# Reshaping a minibinder against a pyridoxamine 5'-phosphate oxidase domain protein

Target, a pyridoxamine 5'-phosphate oxidase N-terminal domain-containing protein from Gammaproteobacteria: MRNFYSENQLRIQKLNGSERIAKQLEDTRLMIEFNDDVAQIVNSSLFFFIATSSGDRNLECSYKGGNEGFVRVMSDNELAFANYDGNGMYKTLGNIDENPEVALLFIQFNGDKRRIRINGRARISTDKEITQHFPKAESVIIVEAEFIFPNCPRHIHTMRFEENSIYSPTEGYTPPEPYWKSKPDLAPYVKKR

Starting binder, 63 residues: MSIDVDALPDNFEDAVEAMKAVGREIMALRRSGAGPERLAELRALYRKLRARALELDREERER

In silico complex, binder last:
């Protein structure tokens, strides 16, 4: 059974005199399933960050972006997201395949500023009942949430949304090829259709 | 060692401990994939215990 705080995190809390507030936050703010508020934030998100690690604990942090609906809450404790075509490095998928532990960070910079942390376990989905909701995705990743923690937005800067990426897939729209695929030192190695 | 849904704890610490105990059992069932009816029962109990803990927290601060 995984604890929300590690033993060393608890030690650092004690050294800093914050163990009581940290316990209160765990006892009153931590969730183990999605509520409507958190689900709305996830479902409306245009991006999030995902942290993964290899079996050797080498960390990766990746930005995942898309149009609204590319990430969705699918059940009381699971979300799914489209993993679109990338640069062929597959560091996130390789890590998930070896070590399913993930951490997600959702941030809203405008309107009601929000910050949601999710710790959980990821897997690659082949279930058509799930994948049908993610057209143009190269793969669909399911995250089973273990801890959901809405944070205070205090240090979130105010930013204005301008526009979606022209590279984000949508049904009936083929995004342009990214320029890097045509560079002479990379083009010979880019996967052909 | 079941927790009676009709006899919820009467103080914050006990409500939190009960909530966490139920949460641990929920996590174990999710990992095993066994017992969907038991899982539904435990989730309902967890929600009641969480609501009870938050109620008690508020009441104890107001004293």
């Amino acid at each position: 059974m995984r604890n929300f705080y590690s033993e060393n995190q608890l030690r650092i809390q004690k050294l800093n005199g914050s163990e009581r507030i940290a316990k209160q936050l765990e006892d009153t703010r931590l969730m183990i399933e999605f509520n409507d508020d958190v689900a709305q934030i996830v479902n409306s998100s245009l991006f999030f960050f995902i942290a993964t690690s290899s079996g050797d604990r080498n960390l990766e942090c990746s930005y995942k972006g898309g149009n609204e609906g590319f990430v969705r809450v699918m059940s009381d404790n699971e979300l799914a997201f489209a993993n679109y075509d990338g640069n062929g490095m597959y560091k996130t998928l390789g890590n998930i395949d070896e070590n399913p532990e993930v951490a997600l960070l959702f941030i809203q910079f405008n309107g009601d500023k929000r910050r949601i942390r999710i710790n959980g376990r990821a897997r690659i989905s082949t279930d058509k009942e799930i994948t049908q909701h993610f057209p143009k995705a190269e793969s669909v990743i399911i995250v089973e949430a273990e801890f959901i923690f809405p944070n205070c937005p205090r240090h979130i800067h105010t930013m204005r949304f301008e526009e979606n990426s022209i590279y984000s897939p949508t049904e009936g729209y083929t995004p342009p090829e990214p320029y890097w695929k045509s560079k002479p030192d990379l083009a010979p190695y880019v996967k052909k259709r | 060692m079941s927790i009676d849904v009709d006899a919820l704890p009467d103080n914050f610490e006990d409500a939190v401990e009960a909530m966490k105990a139920v949460g641990r059992e929920i996590m174990a069932l999710r990992r095993s994939g066994a017992g969907p009816e038991r899982l539904a029962e435990l989730r309902a109990l967890y929600r009641k215990l969480r609501a009870r803990a938050l109620e008690l927290d508020r009441e104890e601060r107001e004293r």

The site on the target ran from a helix bearing K23, Q24, E26, D27 and T28 into a loop bearing L30, M31, I32 and E33. Nearby lay the N-terminal residues, another loop with D76 and N77, and strands carrying E101, R121 and E144 to F147. The binder faced this largely acidic surface with two helices.

All structures and outcomes here were computed by a model, and none was measured. Each step made one or two substitutions in the incumbent, the best design up to that point, and was compared with it.

## Around the target's I32, E33 and D76

Step 1, E13F+I26R, gave a predicted loss. On the binder's first helix, position 13 made no lasting contact as either residue, while I26 had rested against target I32. Arginine traded that nonpolar contact for salt bridges to target E33 and D76, and binder M27 and R30 also lost their hold on I32. The new charge pairs may have been poor compensation, though the two substitutions were not separated.

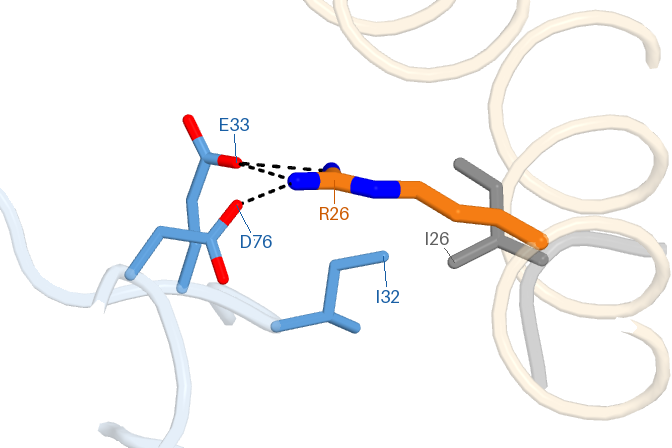
I26R beside target I32, E33 and D76, with the old side chain in gray, the new one in orange and target residues in blue. Only one of the repeated predictions is pictured each time, with dashes for its possible hydrogen bonds; the description keeps to bonds found in a majority of the models.

In step 2, R43W made a poorer predicted binder. R43, on the second helix, had formed salt bridges with target E33 and D76. Tryptophan lay against target I32 and E33 but could not pair with an acid. Binder R30 and R47 found new acidic partners, yet I26, R30 and R50 lost contacts along the target's T28 to I32 stretch, suggesting that the bulky ring disturbed its neighbors.

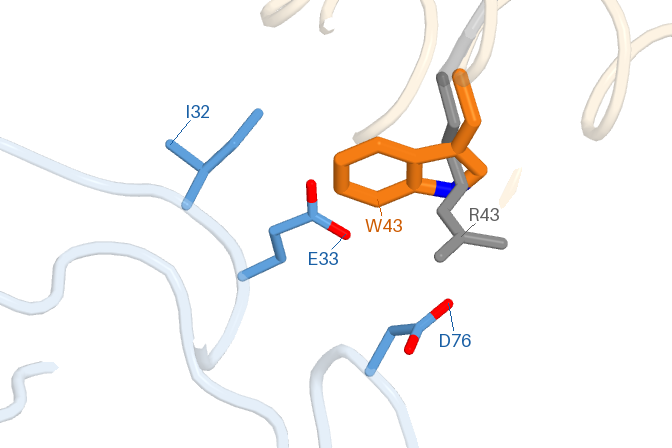
R43W with target I32, E33 and D76.

Step 3 tried Y46F, and computed binding fell sharply. Both rings sat against target I32 from the second helix, so the contacts did not explain the drop. Since the residues differ only by a hydroxyl, that group presumably mattered.

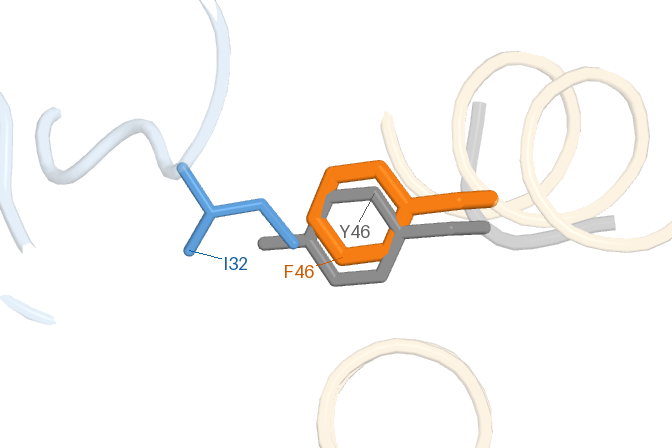
Y46F next to target I32.

Step 4, R43K+A53V, was favored by the calculation and became the incumbent. Lysine kept the salt bridge to target D76 and gave up the one to E33, while binder R47 gained a bridge to D76. Farther along the second helix, valine brushed target D27 and T28, where alanine had made no consistent contact. Neither substitution could be credited alone, but lysine, unlike tryptophan, preserved a positive charge beside the acids.

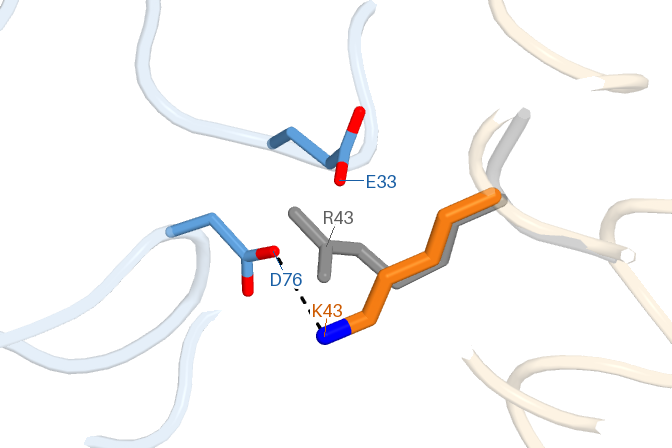
R43K with target E33 and D76.

## Along the binder's first helix

R31E, in step 5, left predicted binding about level and was not kept. Binder R31 had stood near the like-charged target R121. Glutamate removed that pairing without finding a stable partner, and salt bridges from binder E13 to target K23 and binder R30 to target D76 disappeared. Any relief from repulsion may have been offset by those losses.

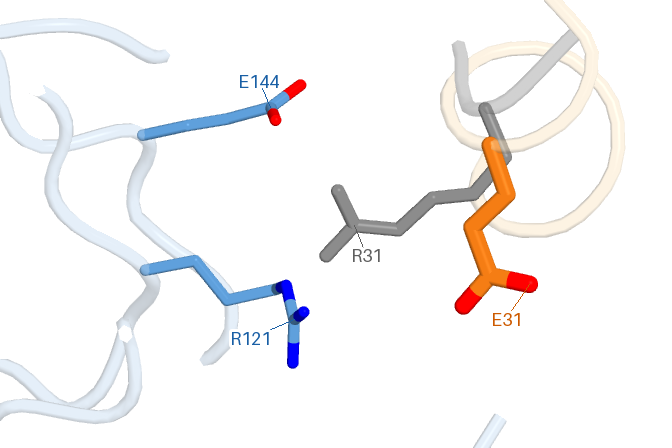
R31E near target R121 and E144.

Step 6, G23I, brought a predicted gain and was carried forward. Glycine had only grazed target I32, whereas isoleucine packed against it. Binder Y46 now also made a hydrogen bond to the I32 backbone and touched target E33, and binder R50 met target M31. Filling the space beside an exposed hydrophobic residue probably helped seat both helices, even though binder E13 lost its bridge to target K23.

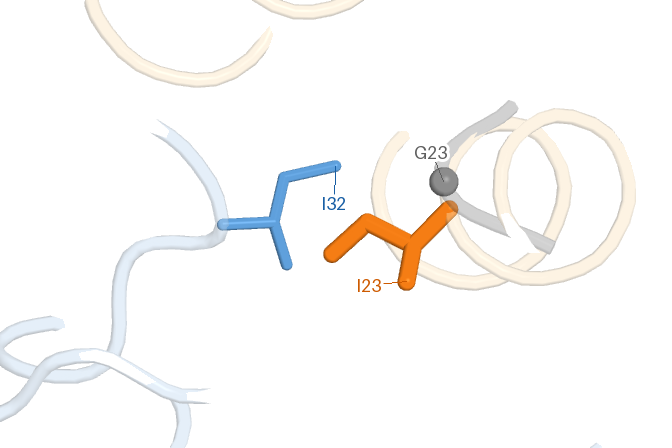
G23I beside target I32.

With F12Y in step 7, computed binding scarcely moved, and the incumbent stayed. Binder F12 had lain across target D27 and T28. Tyrosine kept the D27 contact and added a hydrogen bond to it, but left T28, while binder E13 regained target K23. An exposed hydrogen bond competes with water, which may be why this one brought no benefit.

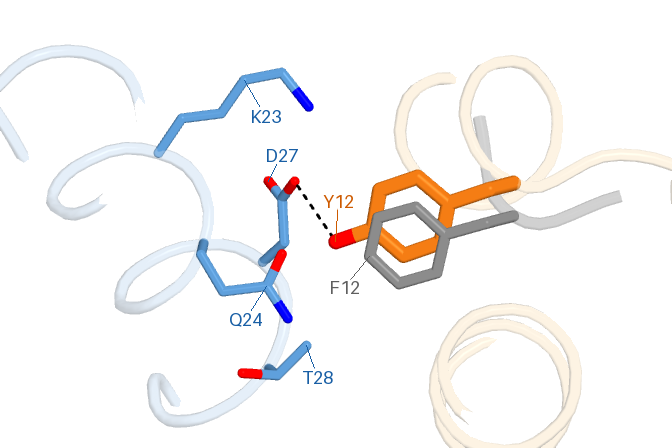
F12Y with target K23, Q24, D27 and T28.

Step 8, F12Y+R30I, was less likely to bind, by the model. Tyrosine again bonded to target D27, this time retaining T28. Binder R30 had hydrogen-bonded to the target's I32 backbone and leaned on N77, but isoleucine only skimmed target N77 and E144. Binder M27 also shifted from target F147 to I32. Because F12Y alone had been neutral, R30I was the likely cause, perhaps because a short, branched side chain reached poorly across the gap.

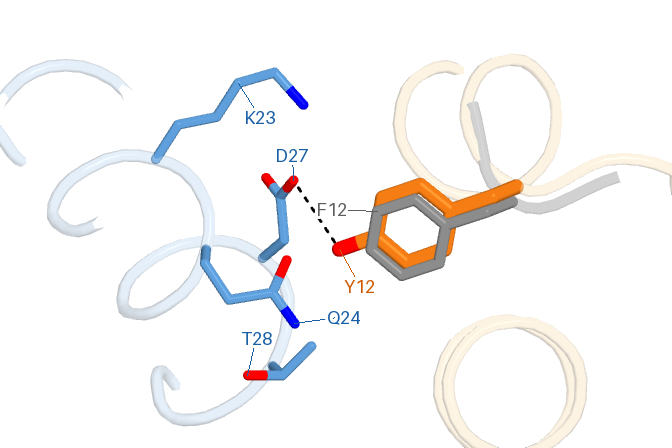
F12Y, one of the paired substitutions, with target K23, Q24, D27 and T28.

Computed binding went down with I26M in step 9. Methionine packed against target I32 just as isoleucine had, so the contacts offered no explanation. Its longer, more flexible chain may have fitted less snugly.

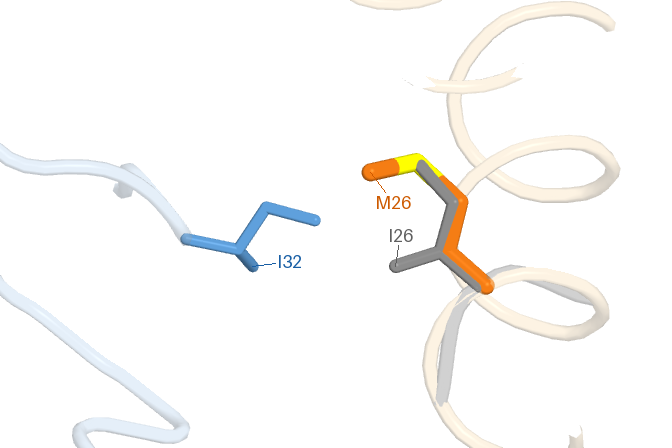
I26M against target I32.

## The target's loop and its flanking helix

Step 10, R30W+Y46F, was strongly disfavored by the calculation. Both original residues had made hydrogen bonds to the target's I32 backbone. The model could not place the variant with confidence, so no new contacts could be read. Y46F had already caused a large predicted loss by itself, leaving the effect of tryptophan unknown.

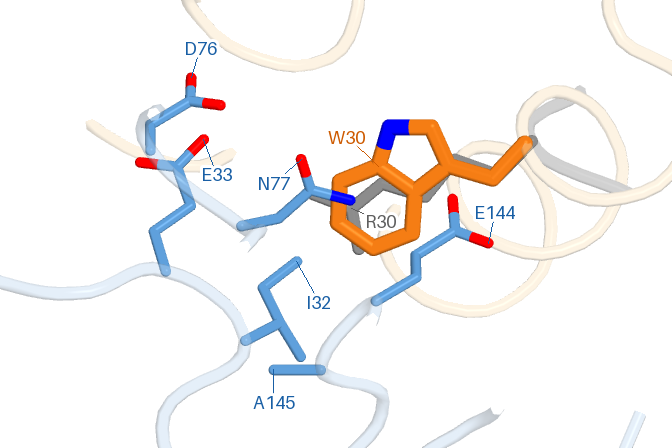
R30W with target I32, E33, D76, N77, E144 and A145.

I26V, in step 11, made no real difference to predicted binding and was set aside. Valine still touched target I32, and binder E13 recovered its bridge to target K23. Valine and isoleucine both branch at the beta carbon, unlike methionine and arginine, so a compact, branched shape seemed to suit this position.

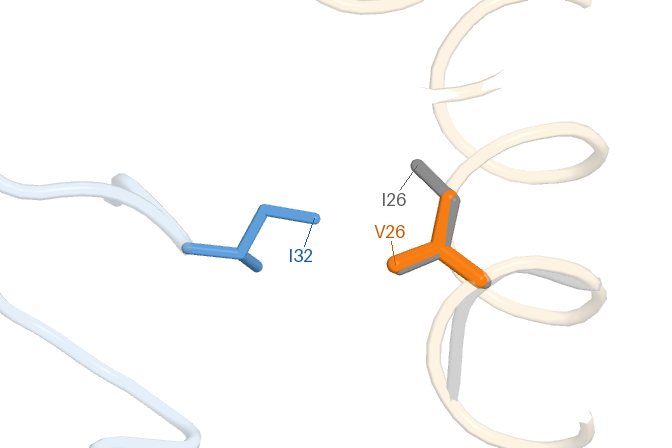
I26V against target I32.

In step 12, F12L+Y46F produced a large predicted loss. Leucine failed to maintain the contacts of binder F12 with target D27 and T28. Phenylalanine at 46 stayed against target I32 but lost the backbone hydrogen bond and the E33 contact. Binder R50 moved from target M31 toward D27 and T28. The result agreed with a need for the tyrosine hydroxyl, while the share due to F12L remained unclear.

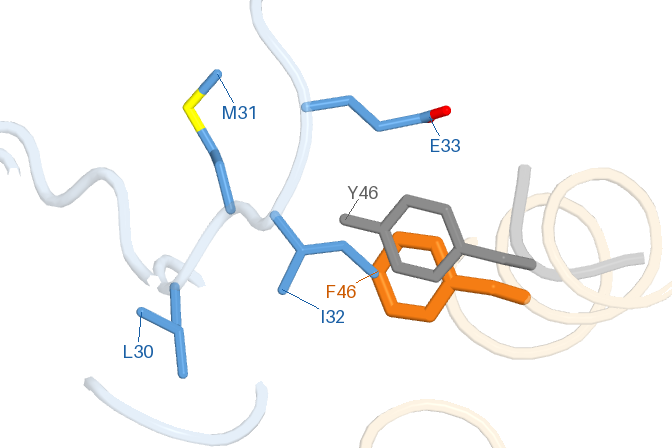
Y46F with target L30, M31, I32 and E33.

Step 13, F12P+Y46R, made a much poorer predicted binder. It replaced the rings that had met the target's helix and loop, and the model found no reliable binding arrangement. Proline can disrupt a helix and arginine lacks tyrosine's ring, so either might have contributed.

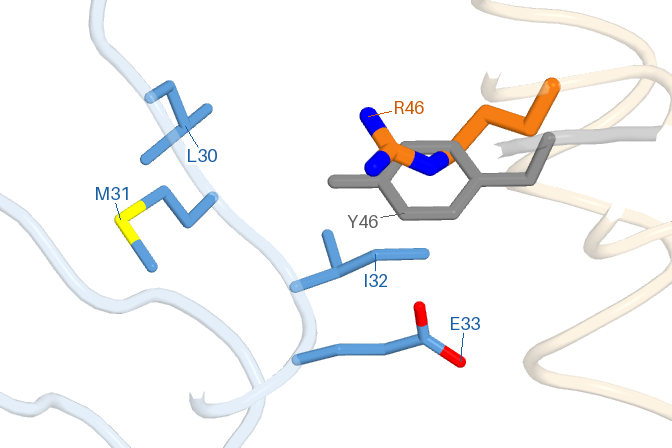
Y46R with target L30, M31, I32 and E33.

## Across the target's strands, loops and N-terminus

Step 14, V16A+M27L, raised computed binding and became the incumbent. Both positions lay on the binder's first helix. Alanine retained valine's contact with target D27, which binder M19 now reached too. Leucine kept methionine's packing on target E146 and F147 but let go of M1. Binder E13 bridged to target K23 while approaching the like-charged D27, and binder K20 lost its bridge to target E26. The smaller side chains may have let the helix settle more comfortably, but their individual effects were not tested.

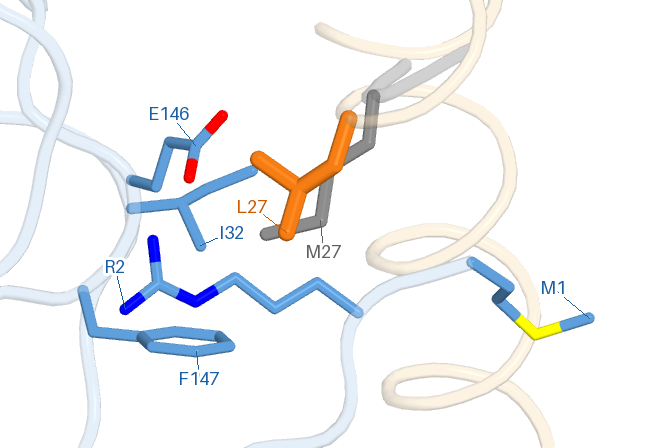
M27L with target M1, R2, I32, E146 and F147.

Predicted binding held roughly steady with E13D+R30M in step 15, and neither was kept. Aspartate preserved the salt bridge to target K23 without the close approach to D27. Methionine gave up binder R30's contacts with the target's I32 backbone and N77, resting on E144 instead. That hydrogen bond therefore looked dispensable, unless E13D masked its loss. Set beside step 8, this suggested that a long, unbranched chain mattered more than charge at position 30.

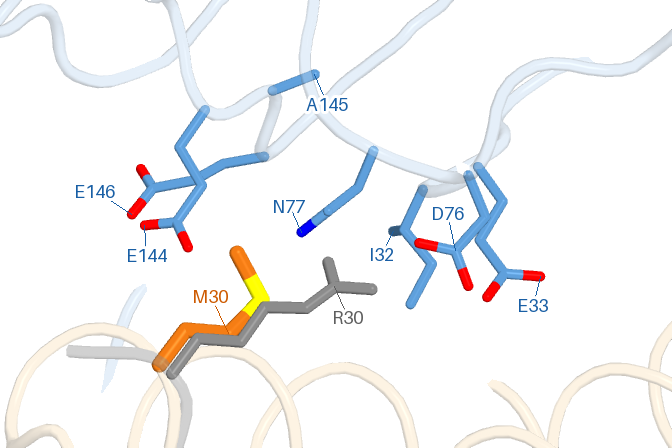
R30M with target I32, E33, D76, N77, E144, A145 and E146.

Step 16, I26L+Y46R, was far less likely to bind, by the model. Leucine still met target I32. Arginine also touched I32 and formed a salt bridge with target E33, but tyrosine's backbone hydrogen bond was gone. Binder R30 switched from the target's I32 backbone to that of A145, and binder R50 and D57 lost packing on target M31 and T28. The added charge pair apparently could not replace tyrosine, although I26L may have shared in the loss.

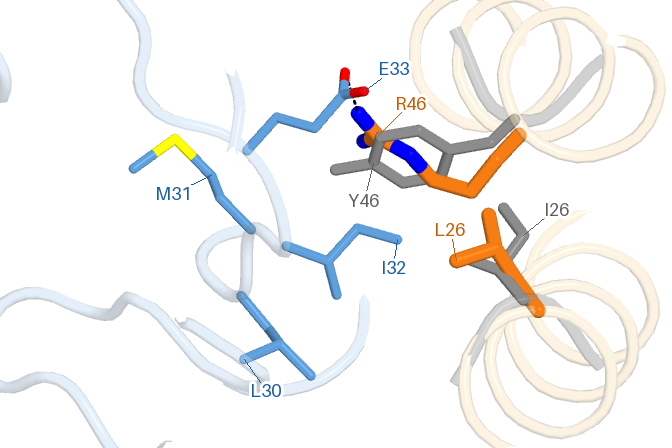
Y46R and I26L with target L30, M31, I32 and E33.

For R24Q+R61N, in step 17, the calculation showed no clear preference, and the incumbent stood. Glutamine at binder position 24 kept the contact with target M1 and added a hydrogen bond to the backbone of target R2. Binder R61 had only a glancing contact with target Q24, which asparagine lost, while binder K20 regained its bridge to target E26. These edges of the interface appeared tolerant of polar replacements.

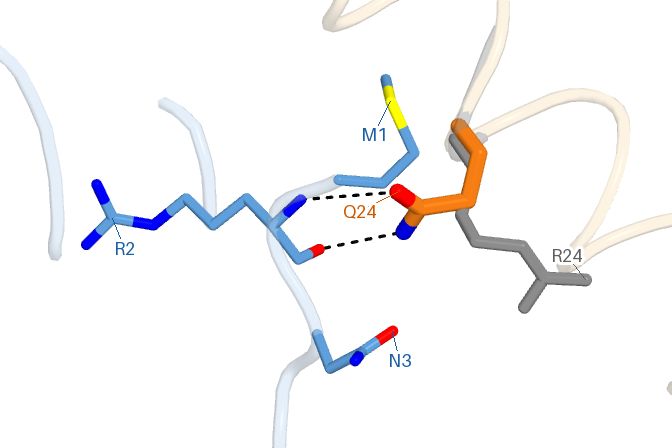
R24Q with target M1, R2 and N3.

Step 18, R31M+R50F, led to a predicted loss. In this incumbent, binder R31 formed salt bridges with target E101 and E146 despite sitting near R2 and R121, and methionine retained only the packing on R121. Binder R50 had donated hydrogen bonds to the target's T28 and L30 backbone, whereas phenylalanine kept only the contact with target M31. Both substitutions removed polar interactions. The earlier tolerance of R31E cast more suspicion on R50F, but R31 had not made those bridges then.

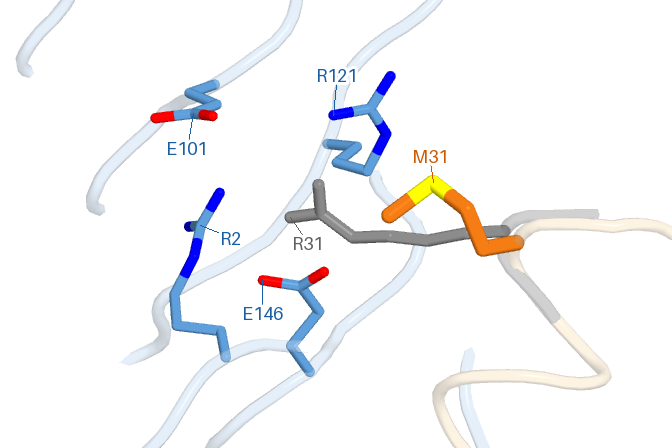
R31M with target R2, E101, R121 and E146.

## The assembled interface

The best design overall came from step 14 and carried V16A+G23I+M27L+R43K+A53V. It was a far better predicted binder than the start, with a confidently modelled interface.

Final binder: MSIDVDALPDNFEDAAEAMKAVIREILALRRSGAGPERLAELKALYRKLRARVLELDREERER

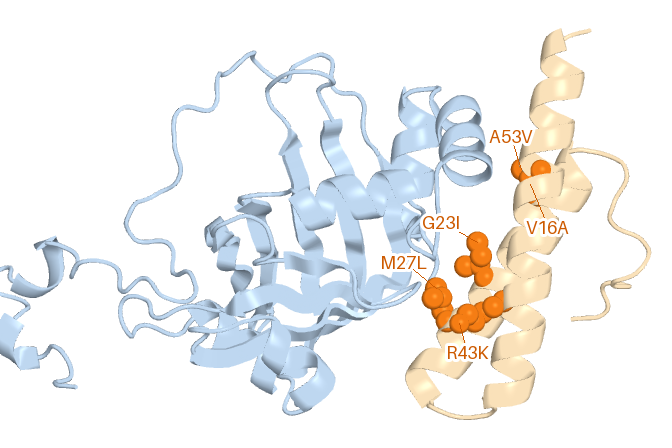
The whole final complex, with the target in pale blue, the binder in pale orange and side chains that differ from the start as orange spheres.

## What the predictions favor at this site

The predictions favored a binder built around target I32, covering its side chain and hydrogen-bonding to its backbone. Tyrosine at binder position 46 did both, and every variant without it suffered a large predicted loss. Isoleucine at 23 gave the only computed gain traceable to a single substitution. Position 26 suited isoleucine or valine, while methionine was disfavored, as was arginine in its pairing.

Around that center, the model preferred lysine or arginine at binder position 43 beside target D76, with R47 pairing with target E33 and D76. Position 30 accepted a long chain, arginine or apparently methionine. R50, bonded to the target's backbone, and R31, facing its acidic strand residues, looked worth keeping, though they were never separated in the final background. F12 or Y12 covered target D27. A16 with L27, and V53 with K43, were supported only as pairs.

The calculations argued against removing the hydroxyl at 46, putting tryptophan at 43 or isoleucine at 30, and trading the fit around target I32 for extra salt bridges. Despite the many acids on this surface, new charge pairs and peripheral hydrogen bonds were no guarantee of better predicted binding.